Antibody mutations at the surface of a retroviral-like aspartic protease

The target was a retroviral-like aspartic protease family protein from Chloroflexota, or possibly one domain of it.

Target sequence: MTISFEYDSGYPGPAFPVMEISLSNHKGEHLTAVTAYIDTGSDASTIPLAILGQIAARHLDHRWARAIEGTRYAVNTYLVTIHIGSEQLNGIQVIANEHTDEVIIGRDVLNQLHLTLDGLGLTTTISQLDS

The binder was an antibody Fv, numbered sequentially along each chain. Binder residues are called heavy or light throughout, and all others belong to the target.

Starting design: VH: QVQLQQSDAELVKPGASVKISCKASGYTFINYIMHWVKQKPEQGLEWIGYIRPGSGGTKYNEKFKGKATLTADKSSSTAYMQLNSLTSEDSAVYFCKMGYADYWGQGTTLTVSS VL: DIVMTQSQKFMSTSLGNRVSVTCKASQNIFNRLAWFQQKPGQSPKTLIYSASNRYSGVPDRFTGSGSGTDFTLTINNVQSEDLAEYFCQQNRKLSQTFGGGTKLEIK

Predicted starting complex, target first:
Amino acid sequence: MTISFEYDSGYPGPAFPVMEISLSNHKGEHLTAVTAYIDTGSDASTIPLAILGQIAARHLDHRWARAIEGTRYAVNTYLVTIHIGSEQLNGIQVIANEHTDEVIIGRDVLNQLHLTLDGLGLTTTISQLDS
Amino acid sequence: QVQLQQSDAELVKPGASVKISCKASGYTFINYIMHWVKQKPEQGLEWIGYIRPGSGGTKYNEKFKGKATLTADKSSSTAYMQLNSLTSEDSAVYFCKMGYADYWGQGTTLTVSS
Amino acid sequence: DIVMTQSQKFMSTSLGNRVSVTCKASQNIFNRLAWFQQKPGQSPKTLIYSASNRYSGVPDRFTGSGSGTDFTLTINNVQSEDLAEYFCQQNRKLSQTFGGGTKLEIK
Repeated sequence: MTISFEYDSGYPGPAFPVMEISLSNHKGEHLTAVTAYIDTGSDASTIPLAILGQIAARHLDHRWARAIEGTRYAVNTYLVTIHIGSEQLNGIQVIANEHTDEVIIGRDVLNQLHLTLDGLGLTTTISQLDS
Repeated sequence: QVQLQQSDAELVKPGASVKISCKASGYTFINYIMHWVKQKPEQGLEWIGYIRPGSGGTKYNEKFKGKATLTADKSSSTAYMQLNSLTSEDSAVYFCKMGYADYWGQGTTLTVSS
Repeated sequence: DIVMTQSQKFMSTSLGNRVSVTCKASQNIFNRLAWFQQKPGQSPKTLIYSASNRYSGVPDRFTGSGSGTDFTLTINNVQSEDLAEYFCQQNRKLSQTFGGGTKLEIK
């Protein structure tokens, strides 16, 4: 079984690969459907703080990150469940995005999927196998 | 700086064909979808179809299959729309539009008149 | 096809007022919605992308809101240059569809 999503051609820049997912707190409560932007260059997924509040996500950590120019800045992490088709990924530690309203899915999630980014067809495909 | 420069207004007779051009500059032409949109006076916007300039792949609104043919020339960074078997219902302003929302061509007015 | 409906064809207001233009999608489009402004004789200009993000150079009196099927463009402190037609467009599919437009008139 596979699911497919057309790229976002209305996003600034070249058409952006996306997936349509749902987010919930770690208990599966307050399910919220969102469009997520696929970023293989990101180590971790980031979720807007407003959405983390909507789903009542549990705050985990306050940690330091370093910008390219050497400046340190604090990030907050939260515990979420990510629902993709019939699959769910529990216990994902995401970074709060305090600057934009974009949901970014990074390699912490992407490496758990069979994912195809079809640039010629402008389609994201996620393979879900019945077991 | 992104620009989409469309060809000049056309006055044509019923039954003829016309080819409207959209020359792109200021970005990598083959990396972006080019959409075409029809607007009749005092009416809404109607999507005609798109072309992917890199591959030549197209998709059309069912209403415009057989009416419109979309092509692109990578070497000149120019997209084209040919409209066939023109009738007065084809009189409209036609826009090319890059997928990025702020980049519309200036529009090409087509008048089909006997 | 995803049908976009703007039930208000015309709206009248006075300078300085607040107006809201609505748009409904026939199915869930998440936040994949853009708003355009078109003045007479001009090509459309983008105001809002992804339902709520202002495009560069757009005054902050324009705000977009909504998700799913119900979307609103709000214009605060209406100015004379806001006399235009406003369209919504969905981006969930590459096969684009537009709302029918809402003309804003200023008394």

The site included the strand residue E6 and the loop from Y7 to P14, a strand surface bearing E20 and A33 to T35, and a patch from G119 to L122. All structures were modeled, and every statement about binding is a prediction drawn from those models rather than a measurement.

At the start, heavy Y32, heavy Y100, light Y49 and light N91 lay against the loop, while heavy R52 reached the G119 patch. Light F30 covered E20, A33 and V34, light R32 and light R92 paired with E20, and light L94 met E6 and L122.

The first mutant, light R32F, was a far poorer predicted binder than the starting design. The arginine in CDR-L1 had hydrogen-bonded to the backbone of E6 and Y7, rested against D8 and T35, and formed a salt bridge with E20. The mutant could not be placed reliably on the target. Phenylalanine offers neither charge nor side-chain hydrogen bonds, which probably made it unsuitable for this acidic spot.

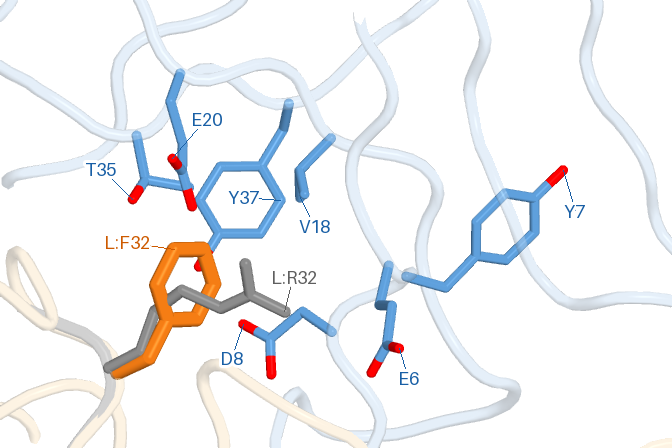
Light R32F, laid onto the earlier pose near E6, Y7, D8 and E20, with the old side chain gray, the new one orange and target residues blue. Each close-up shows one of several predicted models, with close polar atoms joined by dashes; the discussion ignores those that don't recur across predictions.

With heavy R52I/light R92E, predicted affinity fell sharply, and no dependable pose emerged. Heavy R52, in CDR-H2, had hydrogen-bonded to the backbone of G119 and L120, which an isoleucine side chain cannot do. Light R92, in CDR-L3, had paired with E20, where glutamate would bring like charges together. Repulsion was a plausible cause, but this mutant could not separate the two mutations.

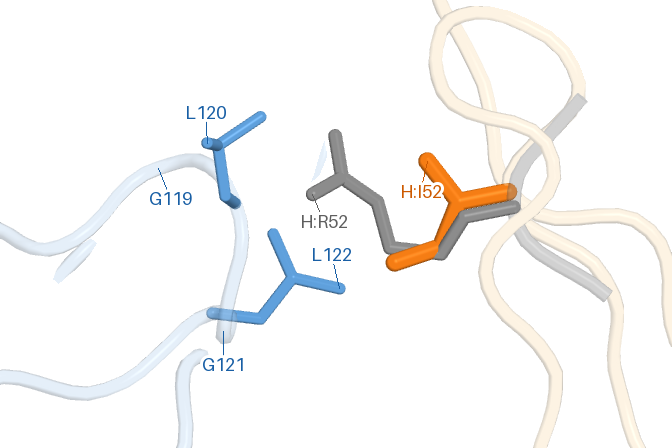
Heavy R52I, laid onto the earlier pose beside G119 to L122.

Heavy Y100E/light Y49V scored far below the starting design. Heavy Y100, in CDR-H3, had lain against Y11 and P12, and the framework residue light Y49 against P12. The modeled complex became uncertain. Aromatic rings stack well on proline, so losing both may have hurt, as may placing an acid near D8, but neither mutation could be blamed individually.

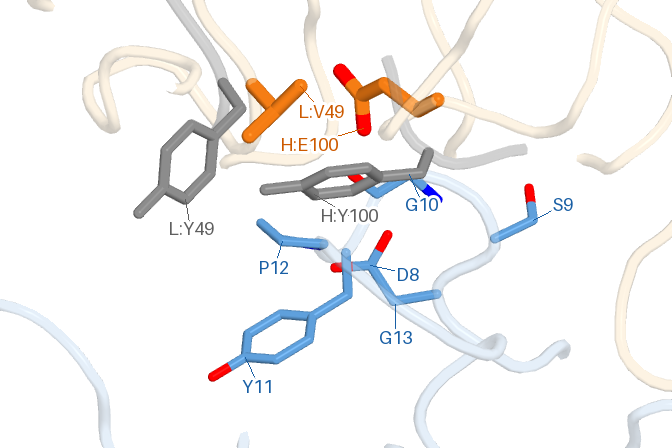
Heavy Y100E/light Y49V beside the target loop from D8 to G13.

For heavy G99S/light N31K, predicted binding was stronger. In CDR-L1, light N31 had only grazed T35, whereas the longer, positive lysine formed a salt bridge with D101. In CDR-H3, heavy G99 had brushed S9 and G10, and serine brushed just S9. Meanwhile heavy Y100 lost its packing against Y11, and light R32 its salt bridge with E20. The new charge pair was the likelier source of the gain, although it was not isolated. Both mutations were carried forward in the best design so far.

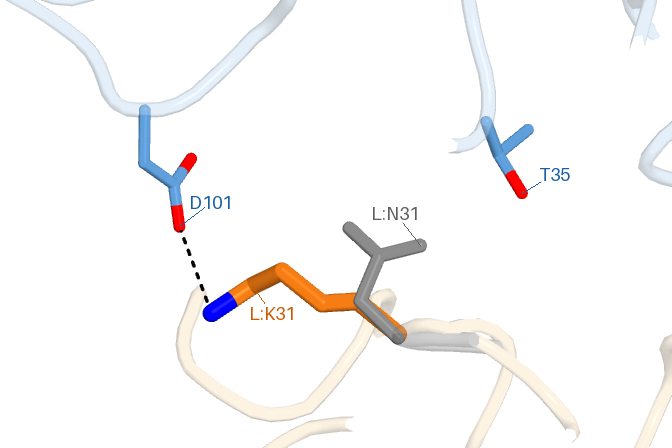
Light N31K with target T35 and D101.

Light K31Y, made on that design, was computed to be strongly unfavorable. Tyrosine could not keep the salt bridge with D101, and the binder had no trustworthy placement. Since the original asparagine had managed without that bridge, the bulky ring may have been an additional problem.

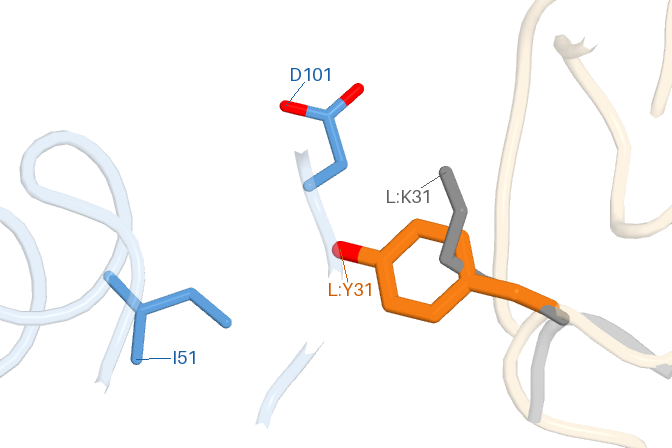
Light K31Y near target I51 and D101.

Light N91R scored below the best design so far. The asparagine in CDR-L3 had by now only skimmed Y7, D8 and G10, whereas arginine lay against G10 and hydrogen-bonded to its backbone. Heavy S99 settled against S9, and heavy R52 traded packing against L120 for packing and a backbone hydrogen bond at G121. These contacts did not explain the decline, a reminder that new interactions need not improve a prediction.

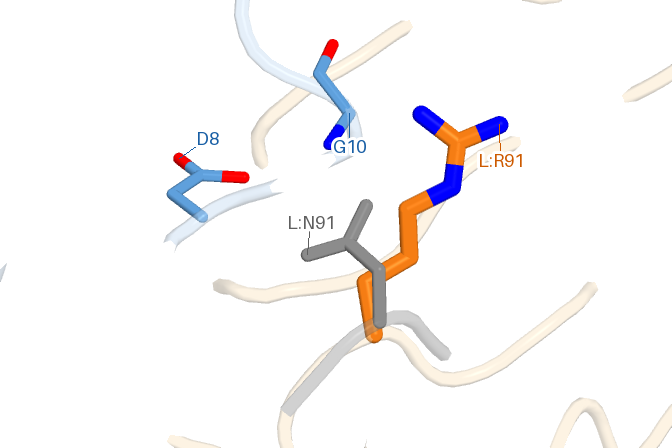
Light N91R beside target D8 and G10.

Predicted affinity fell steeply with light R92S. The short, neutral serine could not replace the salt bridge with E20, and no reliable complex was obtained. Removing the arginine was therefore damaging even without introducing a negative charge, suggesting that light R92E could have been enough to explain the earlier double mutant.

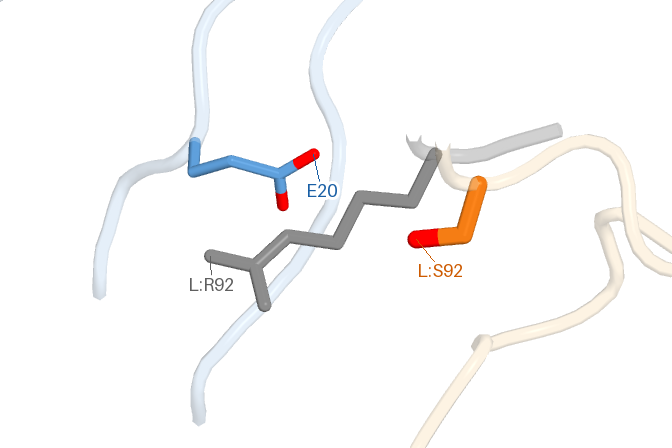
Light R92S with target E20.

Heavy Y100S was a better predicted binder and became the best design so far. The tyrosine had by then been resting against G13 and P14, while serine made only glancing contact from S9 to G13. A small, neutral side chain may have let the target loop settle more comfortably, though the contacts did not establish this. The ring was dispensable here, which turned suspicion for the earlier loss toward the glutamate or light Y49V.

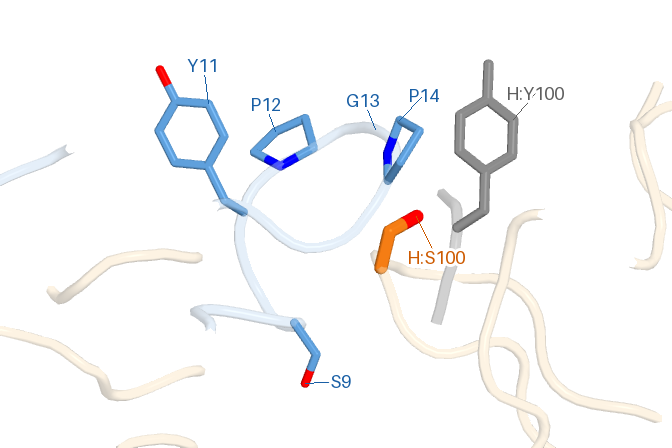
Heavy Y100S with target S9 and Y11 to P14.

Predicted affinity rose again with heavy R52Y. Arginine had hydrogen-bonded to the backbone of G119 and L120 and leaned against L120 and L122. Tyrosine gave up those bonds but kept contact with both leucines. Heavy S55 now lay against L120 and hydrogen-bonded to its backbone, and light R32 gained packing against T35. An aromatic face probably suited the leucines, with the nearby serine meeting the backbone's polar needs. Isoleucine, tried only alongside light R92E, remained unjudged. Heavy Y52 was carried forward.

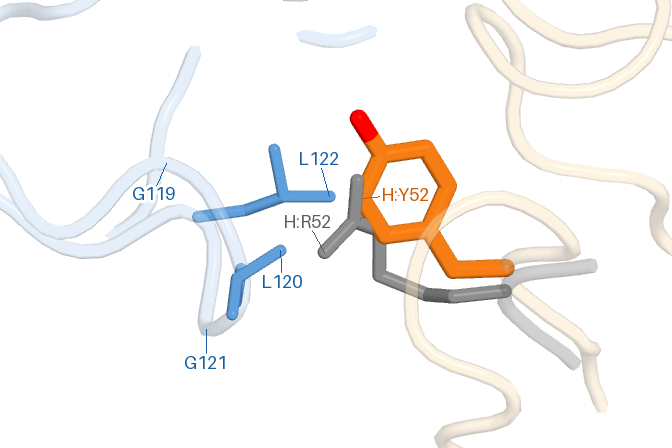
Heavy R52Y against the target segment G119 to L122.

Light Q96F gave weaker predicted binding. The glutamine in CDR-L3 had no consistent target contact, and phenylalanine merely brushed S9. Light L94 lost its backbone hydrogen bond to E6 and its packing against L122, and light R32 its packing against T35. The ring seemed to disturb useful neighbors while adding little itself.

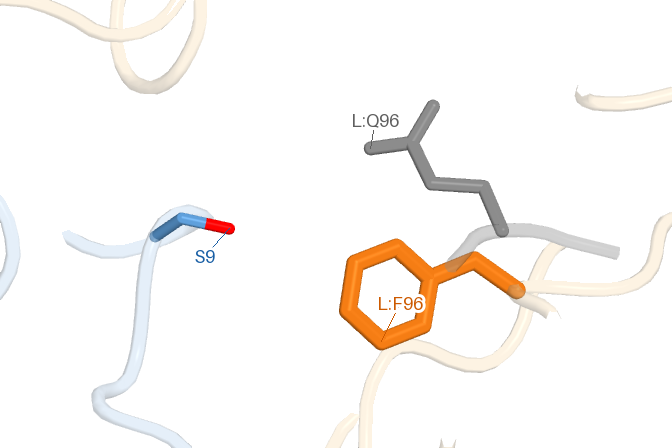
Light Q96F near target S9.

Heavy N31T/G57K left predicted affinity about the same. In CDR-H1, threonine grazed P14 as asparagine had. In CDR-H2, lysine hydrogen-bonded to the backbone of G121, where glycine had made no lasting contact, but heavy Y52 lost its packing against L120. Gain and loss may have canceled, and the pair was not kept.

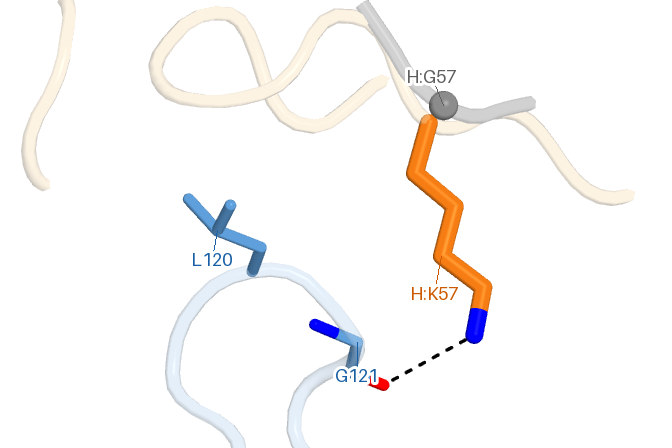
Heavy G57K, from the double mutant, near target L120 and G121.

Heavy G57K alone also scored about level with the best design so far and was set aside. Lysine again bonded to the backbone of G121 and this time lay against that residue. Tethering a flexible, well-solvated side chain may have cost as much as the contact returned.

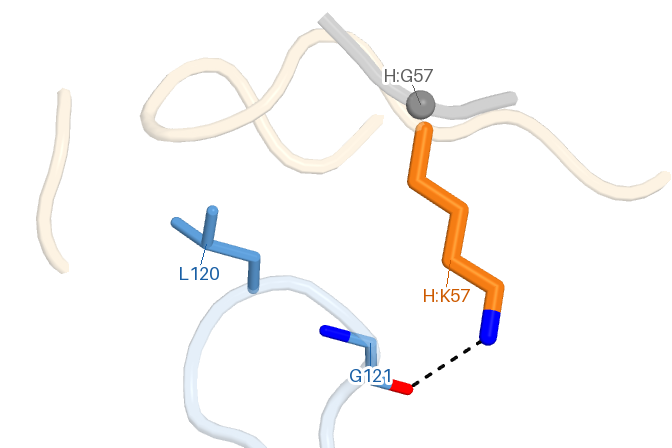
Heavy G57K as a single mutation, with target L120 and G121.

Heavy N31T/T58A was computed to be neutral and was not retained. Heavy T31 sat more closely against P14 than asparagine had, while heavy position 58, in CDR-H2, had no regular target contact before or after. Heavy S55 lost its hydrogen bond to L120, perhaps offsetting any gain.

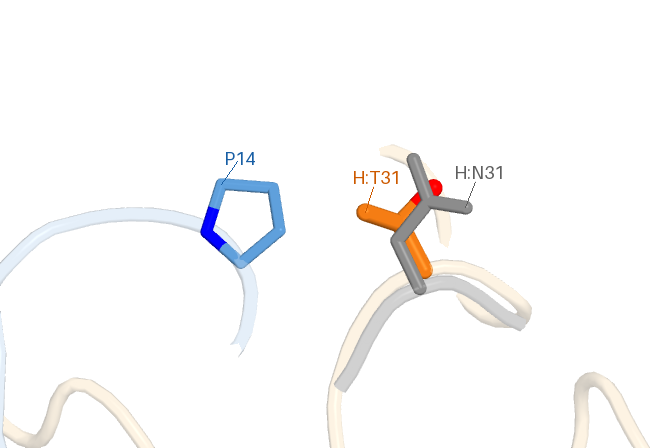
Heavy N31T, from the mutant also carrying heavy T58A, beside target P14.

With heavy N31T alone, predicted binding was essentially unchanged, so the asparagine stayed. Threonine again turned a glancing contact with P14 into packing, but this small nonpolar contact apparently mattered little.

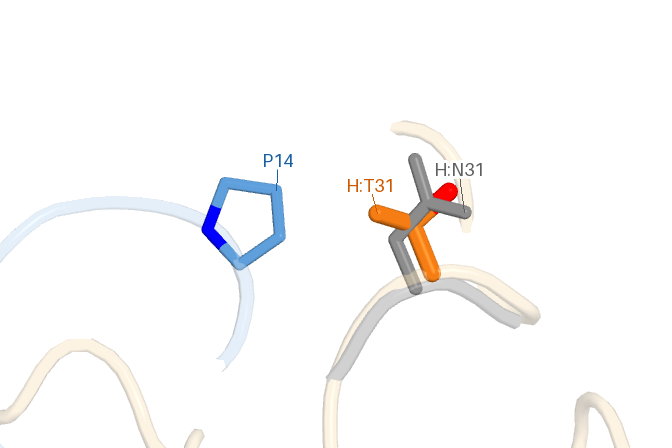
Heavy N31T as a single mutation, beside target P14.

The best design overall carried heavy R52Y/G99S/Y100S and light N31K. It was a far better predicted binder than the starting design, and its interface was modeled with confidence.

Final design: VH: QVQLQQSDAELVKPGASVKISCKASGYTFINYIMHWVKQKPEQGLEWIGYIYPGSGGTKYNEKFKGKATLTADKSSSTAYMQLNSLTSEDSAVYFCKMSSADYWGQGTTLTVSS VL: DIVMTQSQKFMSTSLGNRVSVTCKASQNIFKRLAWFQQKPGQSPKTLIYSASNRYSGVPDRFTGSGSGTDFTLTINNVQSEDLAEYFCQQNRKLSQTFGGGTKLEIK

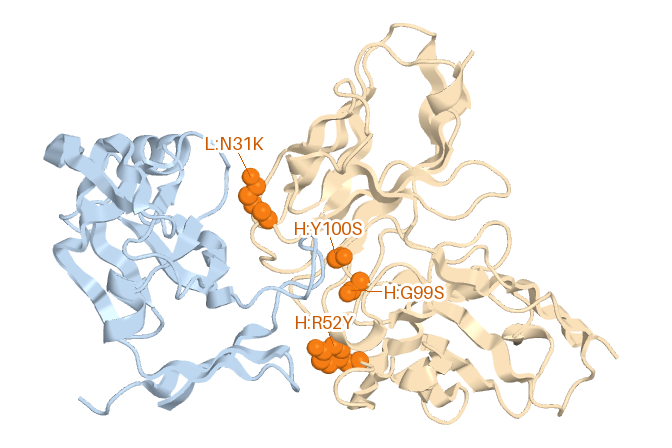
The whole final complex, with the target pale blue, the binder pale orange and side chains that differ from the start as orange spheres.

For this target, the predictions favored positive side chains facing the acidic surface: light R92 at E20, light K31 at D101, and light R32 beside D8, bonding to the backbone of E6 and Y7. At L120 and L122 they favored an aromatic heavy Y52, supported by a hydrogen bond from heavy S55. Along the glycine- and proline-rich loop, they preferred serine to tyrosine at heavy 100.

The final model also placed heavy Y32 against G13 and P14, light Y49 and light Y55 against P12, light F30 across E20 and A33 to T35, and heavy I33 and light L94 against L122. Light L94 also bonded to E6, and light S52 to D101. None of these positions was tested alone.

The predictions argued against aromatic replacements at light 31, 32 and 96, arginine at light 91, and giving up the positive charge at light 92. Extra contacts from heavy 31 and 57 brought no clear predicted benefit.